# Side-chain recognition between a minibinder and a CatB-related O-acetyltransferase

The target was a CatB-related O-acetyltransferase from Enterobacteriaceae.

Target sequence: NGEFDKFAMSEFERSLTLKPFITKPENPIIGNDVWIGNDVVLKGGIAIGDGAVIAANSVVTKDVPPYAIAAGVPAKIIRFRFDSNVIGELLRIKWWNYNYSDLPDNNKCDDINYFVEEMNRLISDGNIQERDYKKFNLSEVFRGL

Starting minibinder: MVKVEKSDKGAIVEFELGDRTVWLYLLKESNGNYRVIKVFISDSSLKIDPDDIEVEIDEDGRVTIRLKR

Co-folded model of the target and the binder:
Amino acid sequence: NGEFDKFAMSEFERSLTLKPFITKPENPIIGNDVWIGNDVVLKGGIAIGDGAVIAANSVVTKDVPPYAIAAGVPAKIIRFRFDSNVIGELLRIKWWNYNYSDLPDNNKCDDINYFVEEMNRLISDGNIQERDYKKFNLSEVFRGL
Amino acid sequence: MVKVEKSDKGAIVEFELGDRTVWLYLLKESNGNYRVIKVFISDSSLKIDPDDIEVEIDEDGRVTIRLKR
């Protein structure tokens, strides 16, 4: 029925308290594969998860989870883009780390299951490799400020 | 309040923890157990390593969440 064990929840809350990571981003953190419509307002310090979609004219005041579609003022989660297993596979694969030209055929972009299956095959066979690209050195970025 | 969206090979578990919302993204392993692959919390200042969490979803849909040692 989906009810949560209150004892397990109490232990979970203690874990949150005992293992804090301190991040204080002044700007929003935008994940990969995110689409943001026109005239969207994002509150500072929030995170938009990988694959999220923000509808136009929305005001986003809380974090948006991966592959959620959010809309409104204030924005609320409308639904998720894909079935939970597909979202899980996409988050595991992290397809944005691969060269676009190496990805499965875009002409079948409406069949996300085909995309996931083909990506898993390519990775398992060793027929696709993550892109090799330069990454900004944080000290170099700060030096340019 | 706990929401579970299950599919053949995965689940998303959503629950509230105080004034926060937590989403656990799960893949179902071949042995039937679920593995947490992503934890997302509506308060980005809090982080939990997915590897620190065990989740069971039984045949009745009951969700049990435990912290690993």

All structures and binding effects described here were predicted by computer, and none was measured.

## Contacts around the target's Pro66 and Ser84

The first mutant changed the binder's phenylalanine 40 to valine, serine 44 to histidine and valine 63 to histidine. Phe40, on strand 4, lay against target Ala47, Gly49 and the stretch from Asp63 to Pro66. Ser44 made a backbone hydrogen bond to target Asp63, and Val63 grazed the target's N-terminus. Predicted binding was far weaker than for the starting design, which remained the baseline. No reliable pose emerged. Valine may have been too small to cover the ring's broad footprint, though the histidines could also have contributed.

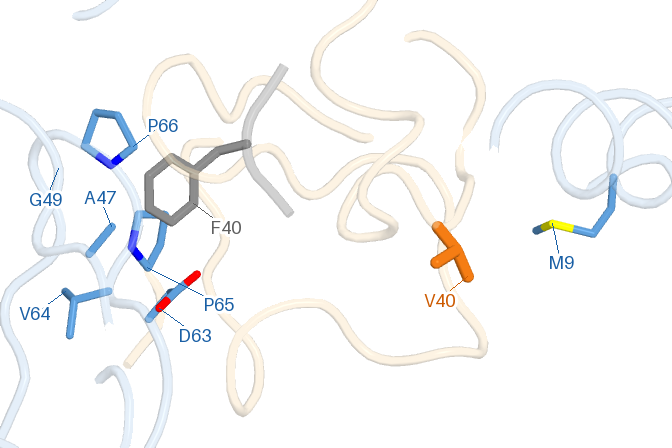
Phenylalanine 40 to valine, overlaid on the baseline pose near target Asp63 to Pro66, with the old side chain gray, the new one orange and target residues blue. Each close-up shows one of several predicted models, with close polar atoms joined by dashes; the discussion ignores those that don't recur across predictions.

The same ring and loop residue were varied in a mutant carrying phenylalanine 40 to tyrosine and serine 44 to proline. The predicted loss was large, and the binder could not be placed with confidence. A tyrosine hydroxyl may have lacked room or a partner, while proline may have constrained the loop.

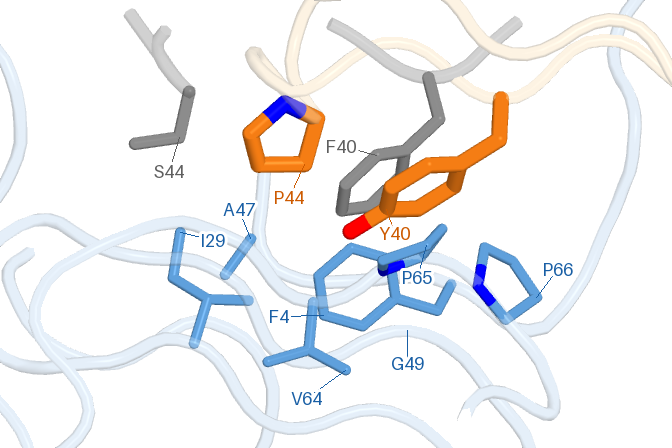
Phenylalanine 40 to tyrosine and serine 44 to proline, with target Ile29, Ala47, Gly49 and Pro66.

Lysine 9 to asparagine came with glycine 10 to serine. The binder's Lys9 had only brushed target Asn85, while the Gly10 backbone hydrogen-bonded to target Ser84. This mutant was predicted to bind worse, and its pose was uncertain. Glycine allows backbone angles that other residues resist, which may have mattered at the start of strand 2.

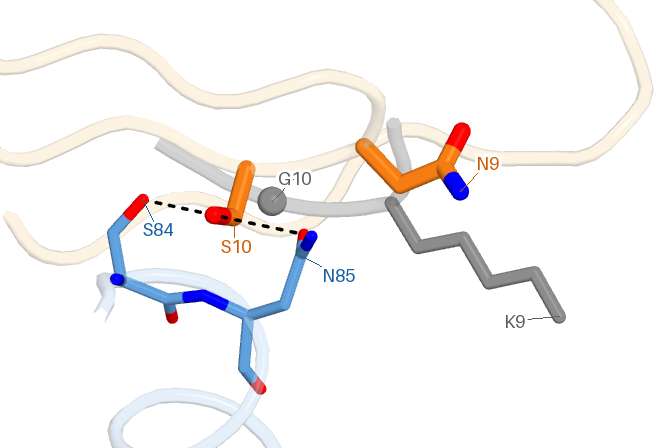
Glycine 10 to serine and lysine 9 to asparagine, beside target Ser84 and Asn85.

Glycine 10 to lysine altered that hydrogen-bonding position together with isoleucine 65 to valine, on strand 6, where the old side chain touched target Phe4. The pair was predicted to be very harmful and gave no dependable complex. Strain at position 10 and reduced nonpolar contact at position 65 were both plausible causes.

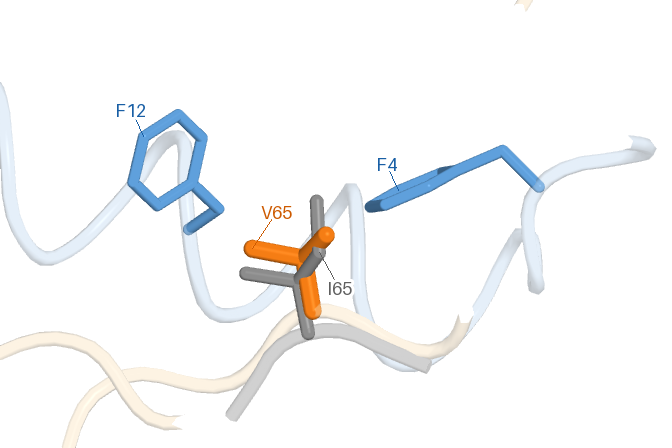
Isoleucine 65 to valine, overlaid on the baseline pose near target Phe4 and Phe12.

On strand 3, the binder's Leu27 rested against Gly88, Glu89 and Arg92 of a target helix, while Arg62 on strand 6 skimmed the target's N-terminus. Swapping leucine 27 to glutamate and arginine 62 to methionine brought a predicted loss. The binding arrangement was unresolved, but a carboxylate beside target Glu89 might have been repelled, despite the nearby Arg92.

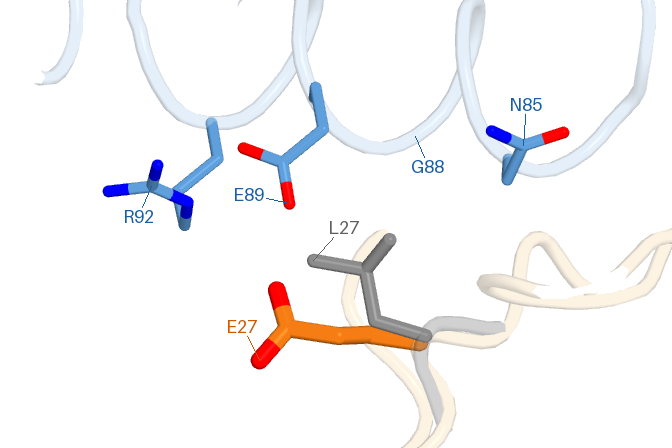
Leucine 27 to glutamate, overlaid on the baseline pose near target Gly88, Glu89 and Arg92.

Serine 7 to aspartate was combined with phenylalanine 40 to leucine. The binder's loop serine had hydrogen-bonded to target Ser84 and Asn85, and the ring had covered the patch around target Pro66. Predicted binding was much weaker, with no trustworthy pose. Leucine keeps hydrophobicity but lacks a flat face, which may have cost packing, although the aspartate's share was unknown.

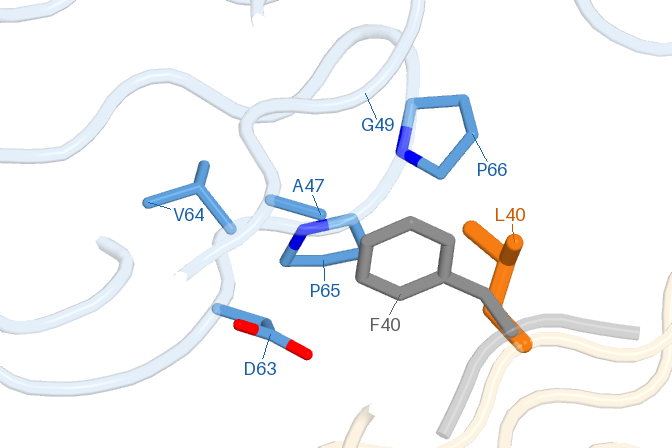
Phenylalanine 40 to leucine, overlaid on the baseline pose near target Ala47, Gly49 and Asp63 to Pro66.

## The nonpolar surfaces at target Phe12 and Phe80

The binder's Phe15, on strand 2, contacted target Met9 and Phe12, and Val22 on strand 3 also met Phe12. Phenylalanine 15 to methionine with valine 22 to isoleucine produced a large predicted loss and no convincing placement. Both replacements were nonpolar, suggesting that shape mattered as well as hydrophobicity.

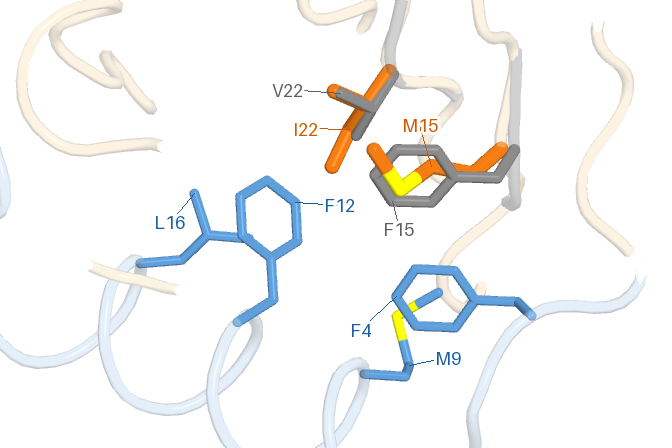
Phenylalanine 15 to methionine and valine 22 to isoleucine, overlaid on the baseline pose near target Met9 and Phe12.

Tyrosine 25 to phenylalanine was made alone, on strand 3. The tyrosine had hydrogen-bonded to the backbone of target Pro66 and nestled against Pro66, Phe80, Ile87 and Leu91. The swap was predicted to be helpful, and this mutant became the baseline. Phe25 kept the packing without the hydrogen bond, while binder Leu17 lost touch with target Met9 and Phe12, and Leu27 with target Arg92. The contacts did not explain the gain, but they suggested that the hydroxyl was dispensable.

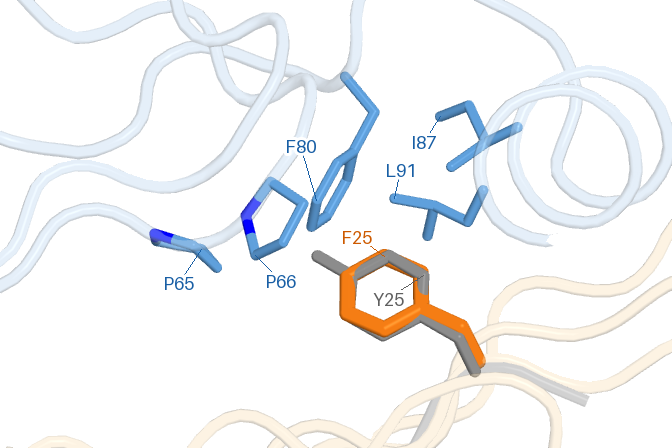
Tyrosine 25 to phenylalanine among target Pro66, Phe80, Ile87 and Leu91.

Valine 2 to leucine, alanine 11 to leucine and isoleucine 65 to glutamate followed. In the new baseline, Val2 touched target Gly2 to Phe4, the Ala11 backbone bonded to target Ser84, and Ile65 lay against target Phe12. The mutant was predicted to bind far worse and had no well-defined pose. Burying a charge against an aromatic ring could have been costly, as could crowding by either leucine.

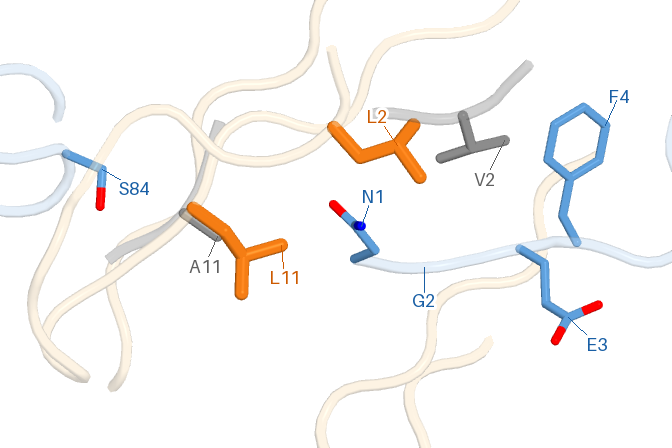
Valine 2 to leucine and alanine 11 to leucine, overlaid on the baseline pose near target Phe4 and Ser84.

Strand 4 and the loop after it received isoleucine 41 to leucine, serine 45 to histidine and isoleucine 48 to aspartate. Ile41 had scarcely reached target Asp63, Ser45 touched target Ile22, and Ile48 leaned on target Leu16. Together the swaps were predicted to be very harmful, leaving the pose undetermined. Aspartate was probably a poor partner for that leucine, though its effect was not isolated.

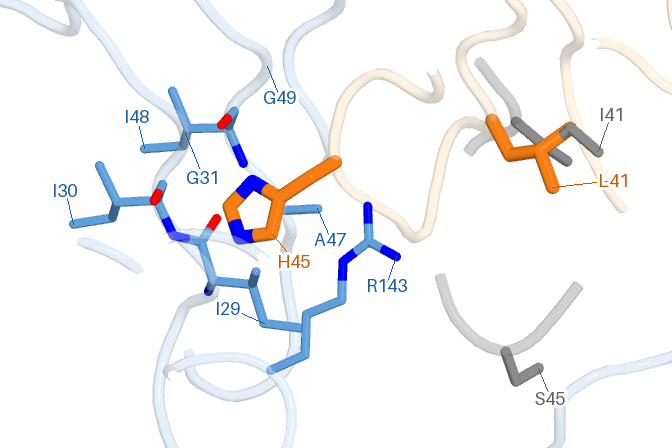
Serine 45 to histidine and isoleucine 41 to leucine, overlaid on the baseline pose near target Ile29, Ala47 and Gly49.

Another mutant carried glutamate 5 to glutamine, phenylalanine 25 to tyrosine and lysine 47 to tyrosine. Glu5, on strand 1, had grazed target Phe80 and Ser84, Phe25 occupied the patch between target Pro66 and Leu91, and the loop residue Lys47 had no lasting contact. Predicted binding was stronger, so all three swaps entered the baseline.

Gln5 settled against target Phe80 and made a backbone hydrogen bond to Ser84, Tyr25 regained its bond to target Pro66, and Tyr47 brushed target Leu16 and Lys19. Binder Leu17, Ile48 and Leu67 also picked up contacts with target Met9, Phe12 and Glu11, respectively. Neutral glutamine may have suited Phe80 better than glutamate did. Since removing the Tyr25 hydroxyl had earlier been a predicted gain, its return could not be assumed to be the cause.

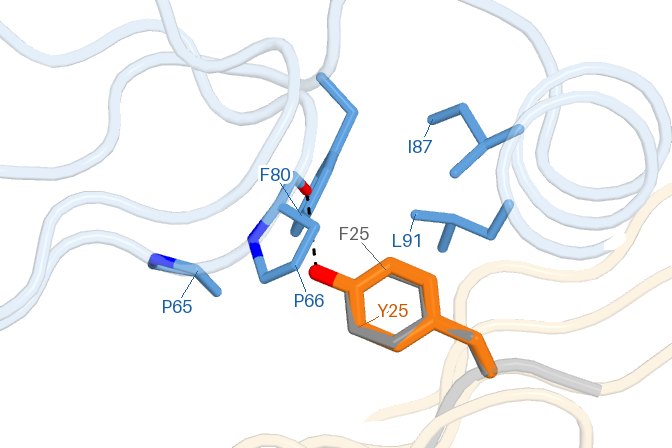
Phenylalanine 25 to tyrosine among target Pro66, Phe80, Ile87 and Leu91.

Leucine 17 to phenylalanine was paired with serine 42 to valine. Leu17, on strand 2, had spanned target Met9, Phe12, Glu13 and Leu16, and Ser42 had touched target Asp63 from a loop. The result was a predicted loss. Phe17 retained only Met9 and Phe12, Val42 hardly reached Asp63, and binder Phe40 slipped off target Ala47 and Gly49. New contacts from binder Trp23 to target Phe80 and from Asp43 to target Asp63 apparently did not compensate.

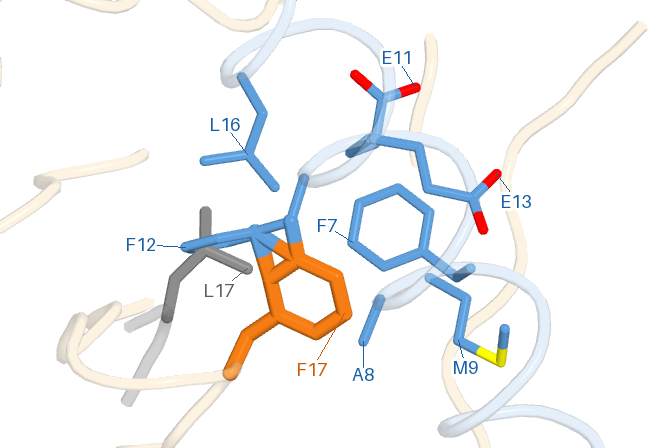
Leucine 17 to phenylalanine near target Met9, Phe12, Glu13 and Leu16.

Valine 4 to threonine, glutamine 5 to threonine and glycine 10 to asparagine came together. Val4 had glanced off target Asn1, Gln5 touched target Phe80, and the backbones of Gln5 and Gly10 both bonded to target Ser84. The mutant was predicted to bind much worse, with no credible pose. Every replacement of Gly10 had accompanied a predicted loss, consistent with a need for glycine, but none was made alone.

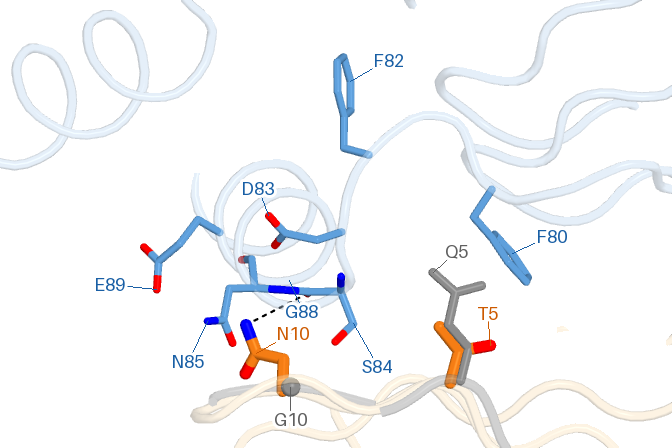
Glycine 10 to asparagine and glutamine 5 to threonine, near target Phe80, Ser84 and Asn85.

## Loops and polar contacts at the rim

Serine 44 to proline was next made by itself. In this baseline the binder's serine only skirted target Pro25, Ile29 and Asp63. The swap was predicted to be harmless but offered no clear gain, and it was not retained. Pro44 rested on target Ile29, while binder Leu17 lost contact with target Leu16. This tolerance pointed to Tyr40 as the likelier problem in the earlier pairing, although the baseline had since changed.

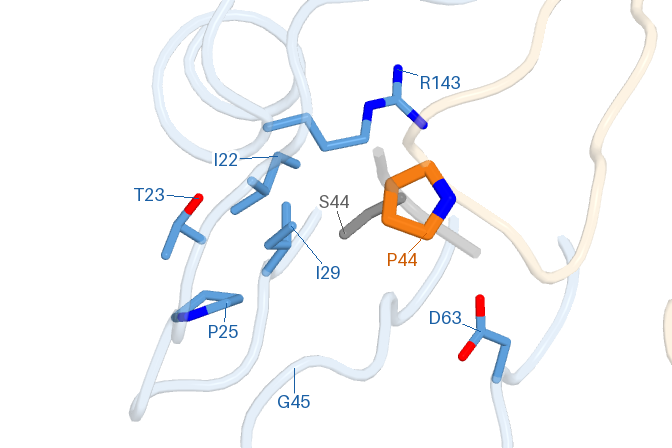
Serine 44 to proline near target Pro25, Ile29 and Asp63.

Glutamine 5 to leucine, isoleucine 12 to tyrosine and tryptophan 23 to valine altered strands 1 to 3. Gln5 and Ile12 had both met target Phe80 and Ser84, and Trp23 lay against target Pro65 and Ile77. Predicted binding fell steeply, and no pose could be trusted. Valine may have left a gap where the indole had been, and tyrosine may have crowded Phe80.

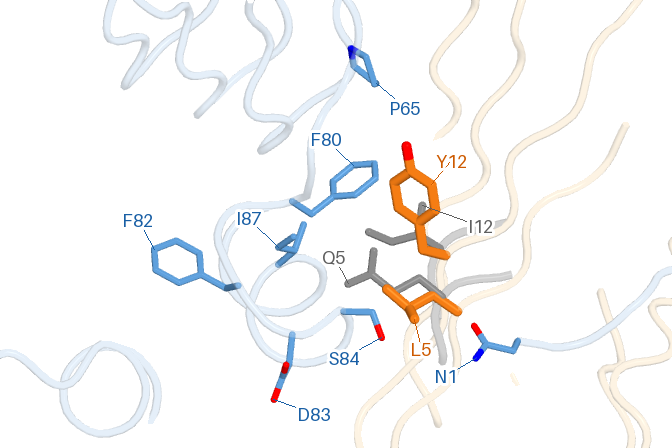
Glutamine 5 to leucine and isoleucine 12 to tyrosine, overlaid on the baseline pose near target Phe80, Ser84 and Ile87.

Lysine 38 to leucine replaced a strand 4 side chain that lay along target Leu91. It was predicted to be harmful. Leu38 made only faint contact with target Pro66 and Leu91, and binder Ser7 lost hydrogen bonds to target Ser84 and Asn85, although binder Lys9 and Leu26 gained contacts there. A side chain unbranched near its base may have fitted against Leu91 more easily.

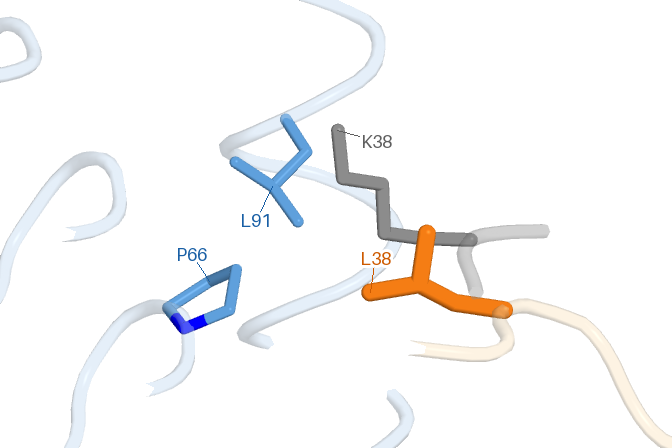
Lysine 38 to leucine beside target Pro66 and Leu91.

Isoleucine 12 to histidine changed a strand 2 residue that touched target Phe80 and Ser84. This mutant was predicted to bind worse. His12 kept those neighbors and also reached target Ile87, while binder Leu17 lost target Leu16. The wider contact may have been outweighed by the cost of placing a polar ring on a largely nonpolar surface.

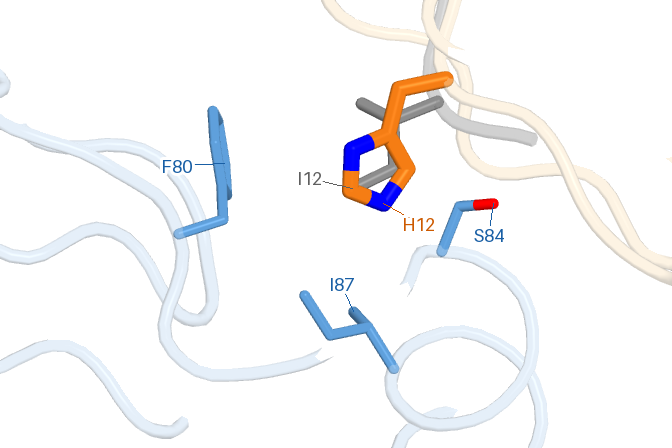
Isoleucine 12 to histidine near target Phe80, Ser84 and Ile87.

Serine 7 to aspartate was paired this time with lysine 38 to glutamate. Ser7 had hydrogen-bonded to target Ser84 and Asn85, and Lys38 had lain along target Leu91. The pair gave a predicted gain and joined the baseline.

Asp7 accepted hydrogen bonds from the backbone of target Ser84 and Asn85 and bonded to the Asn85 side chain. These residues begin a helix, whose exposed amide groups commonly welcome a carboxylate. Glu38 kept the Leu91 contact and formed a salt bridge with target Lys94. Binder Gln5 added a hydrogen bond to target Ser84, while Gly10, Ala11 and Ile12 lost their contacts with it. The new interactions apparently outweighed like charges near Asp7 (target Asp83) and Glu38 (target Asp50), though neither swap could be credited alone. The result also cast suspicion on Leu40 in the earlier Asp7 mutant.

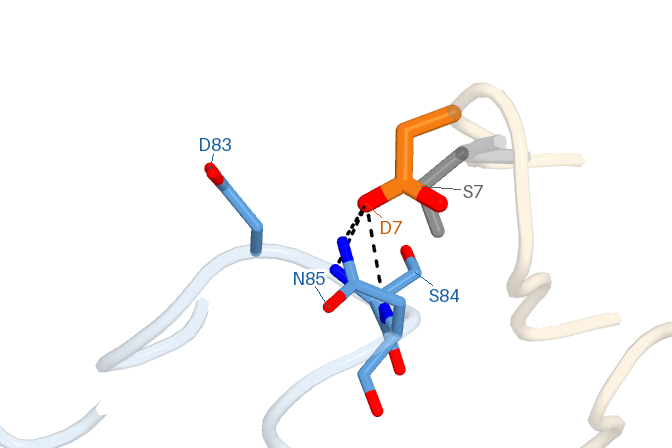
Serine 7 to aspartate beside target Asp83, Ser84 and Asn85.

Aspartate 43 to asparagine and tyrosine 47 to histidine altered the loop after strand 4. Asp43 had lightly touched target Asp63, while Tyr47 now lay along target Thr17, Leu18 and Lys19, with a backbone-to-backbone hydrogen bond to Thr17. Predicted binding was weaker. Asn43 made a backbone bond to target Asp63, but His47 had only a backbone bond to target Lys19. Binder Phe40, Ser45 and Leu46 lost contacts with target Gly49, Lys19 and Leu18, respectively. The larger ring may have helped hold the loop against the target.

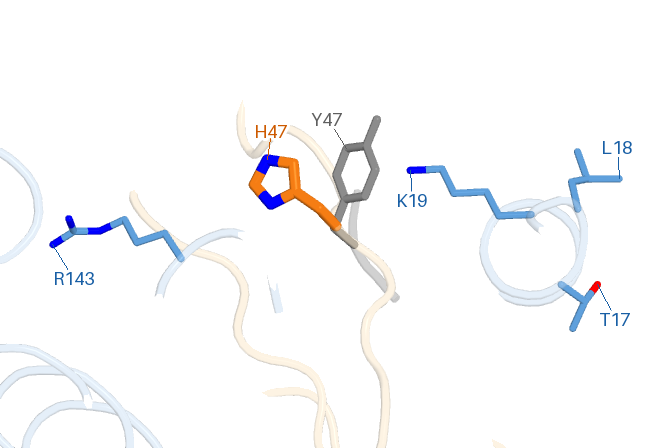
Tyrosine 47 to histidine near target Thr17, Leu18 and Lys19.

## The assembled interface

The best design was the baseline carrying Gln5, Asp7, Glu38 and Tyr47, with position 25 back to its original tyrosine. It was predicted to bind far better than the starting design, with a confidently modelled interface.

Final minibinder: MVKVQKDDKGAIVEFELGDRTVWLYLLKESNGNYRVIEVFISDSSLYIDPDDIEVEIDEDGRVTIRLKR

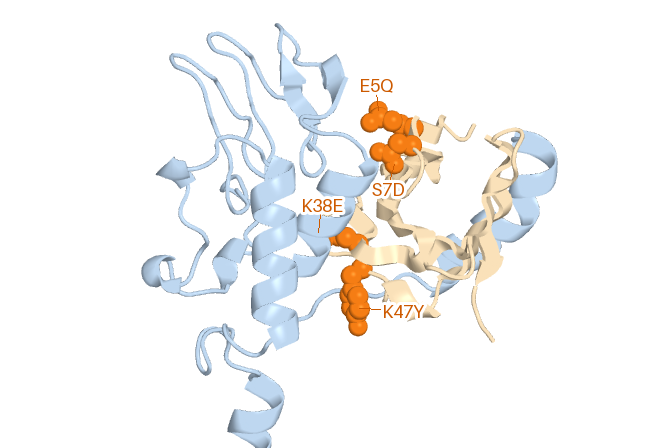
The whole final complex, with the target pale blue, the binder pale orange and side chains that differ from the start as orange spheres.

The predictions favored a nonpolar core with closely matched shapes. Binder Phe40 covered target Ala47, Gly49 and Asp63 to Pro66, and Trp23 met target Pro65 and Ile77. Position 25 accepted tyrosine or phenylalanine against target Pro66, Phe80, Ile87 and Leu91, with aliphatic Ile12 and Leu27 nearby. Binder Phe15, Leu17, Val22, Ile48, Ile53 and Leu67 surrounded target Phe12.

At the rim, the predictions favored binder Gln5 and Asp7 hydrogen-bonding at target Ser84 and Asn85, Glu38 reaching target Lys94, and Tyr47 along target Thr17 to Lys19. Position 44 tolerated proline.

The clearest swaps to avoid were histidine at binder position 12 and leucine at 38, each a predicted loss on its own. Evidence from combined swaps, and thus less certain, also argued against replacing Phe40 or Gly10, shrinking Trp23, or putting acidic side chains at binder positions 27, 48 and 65.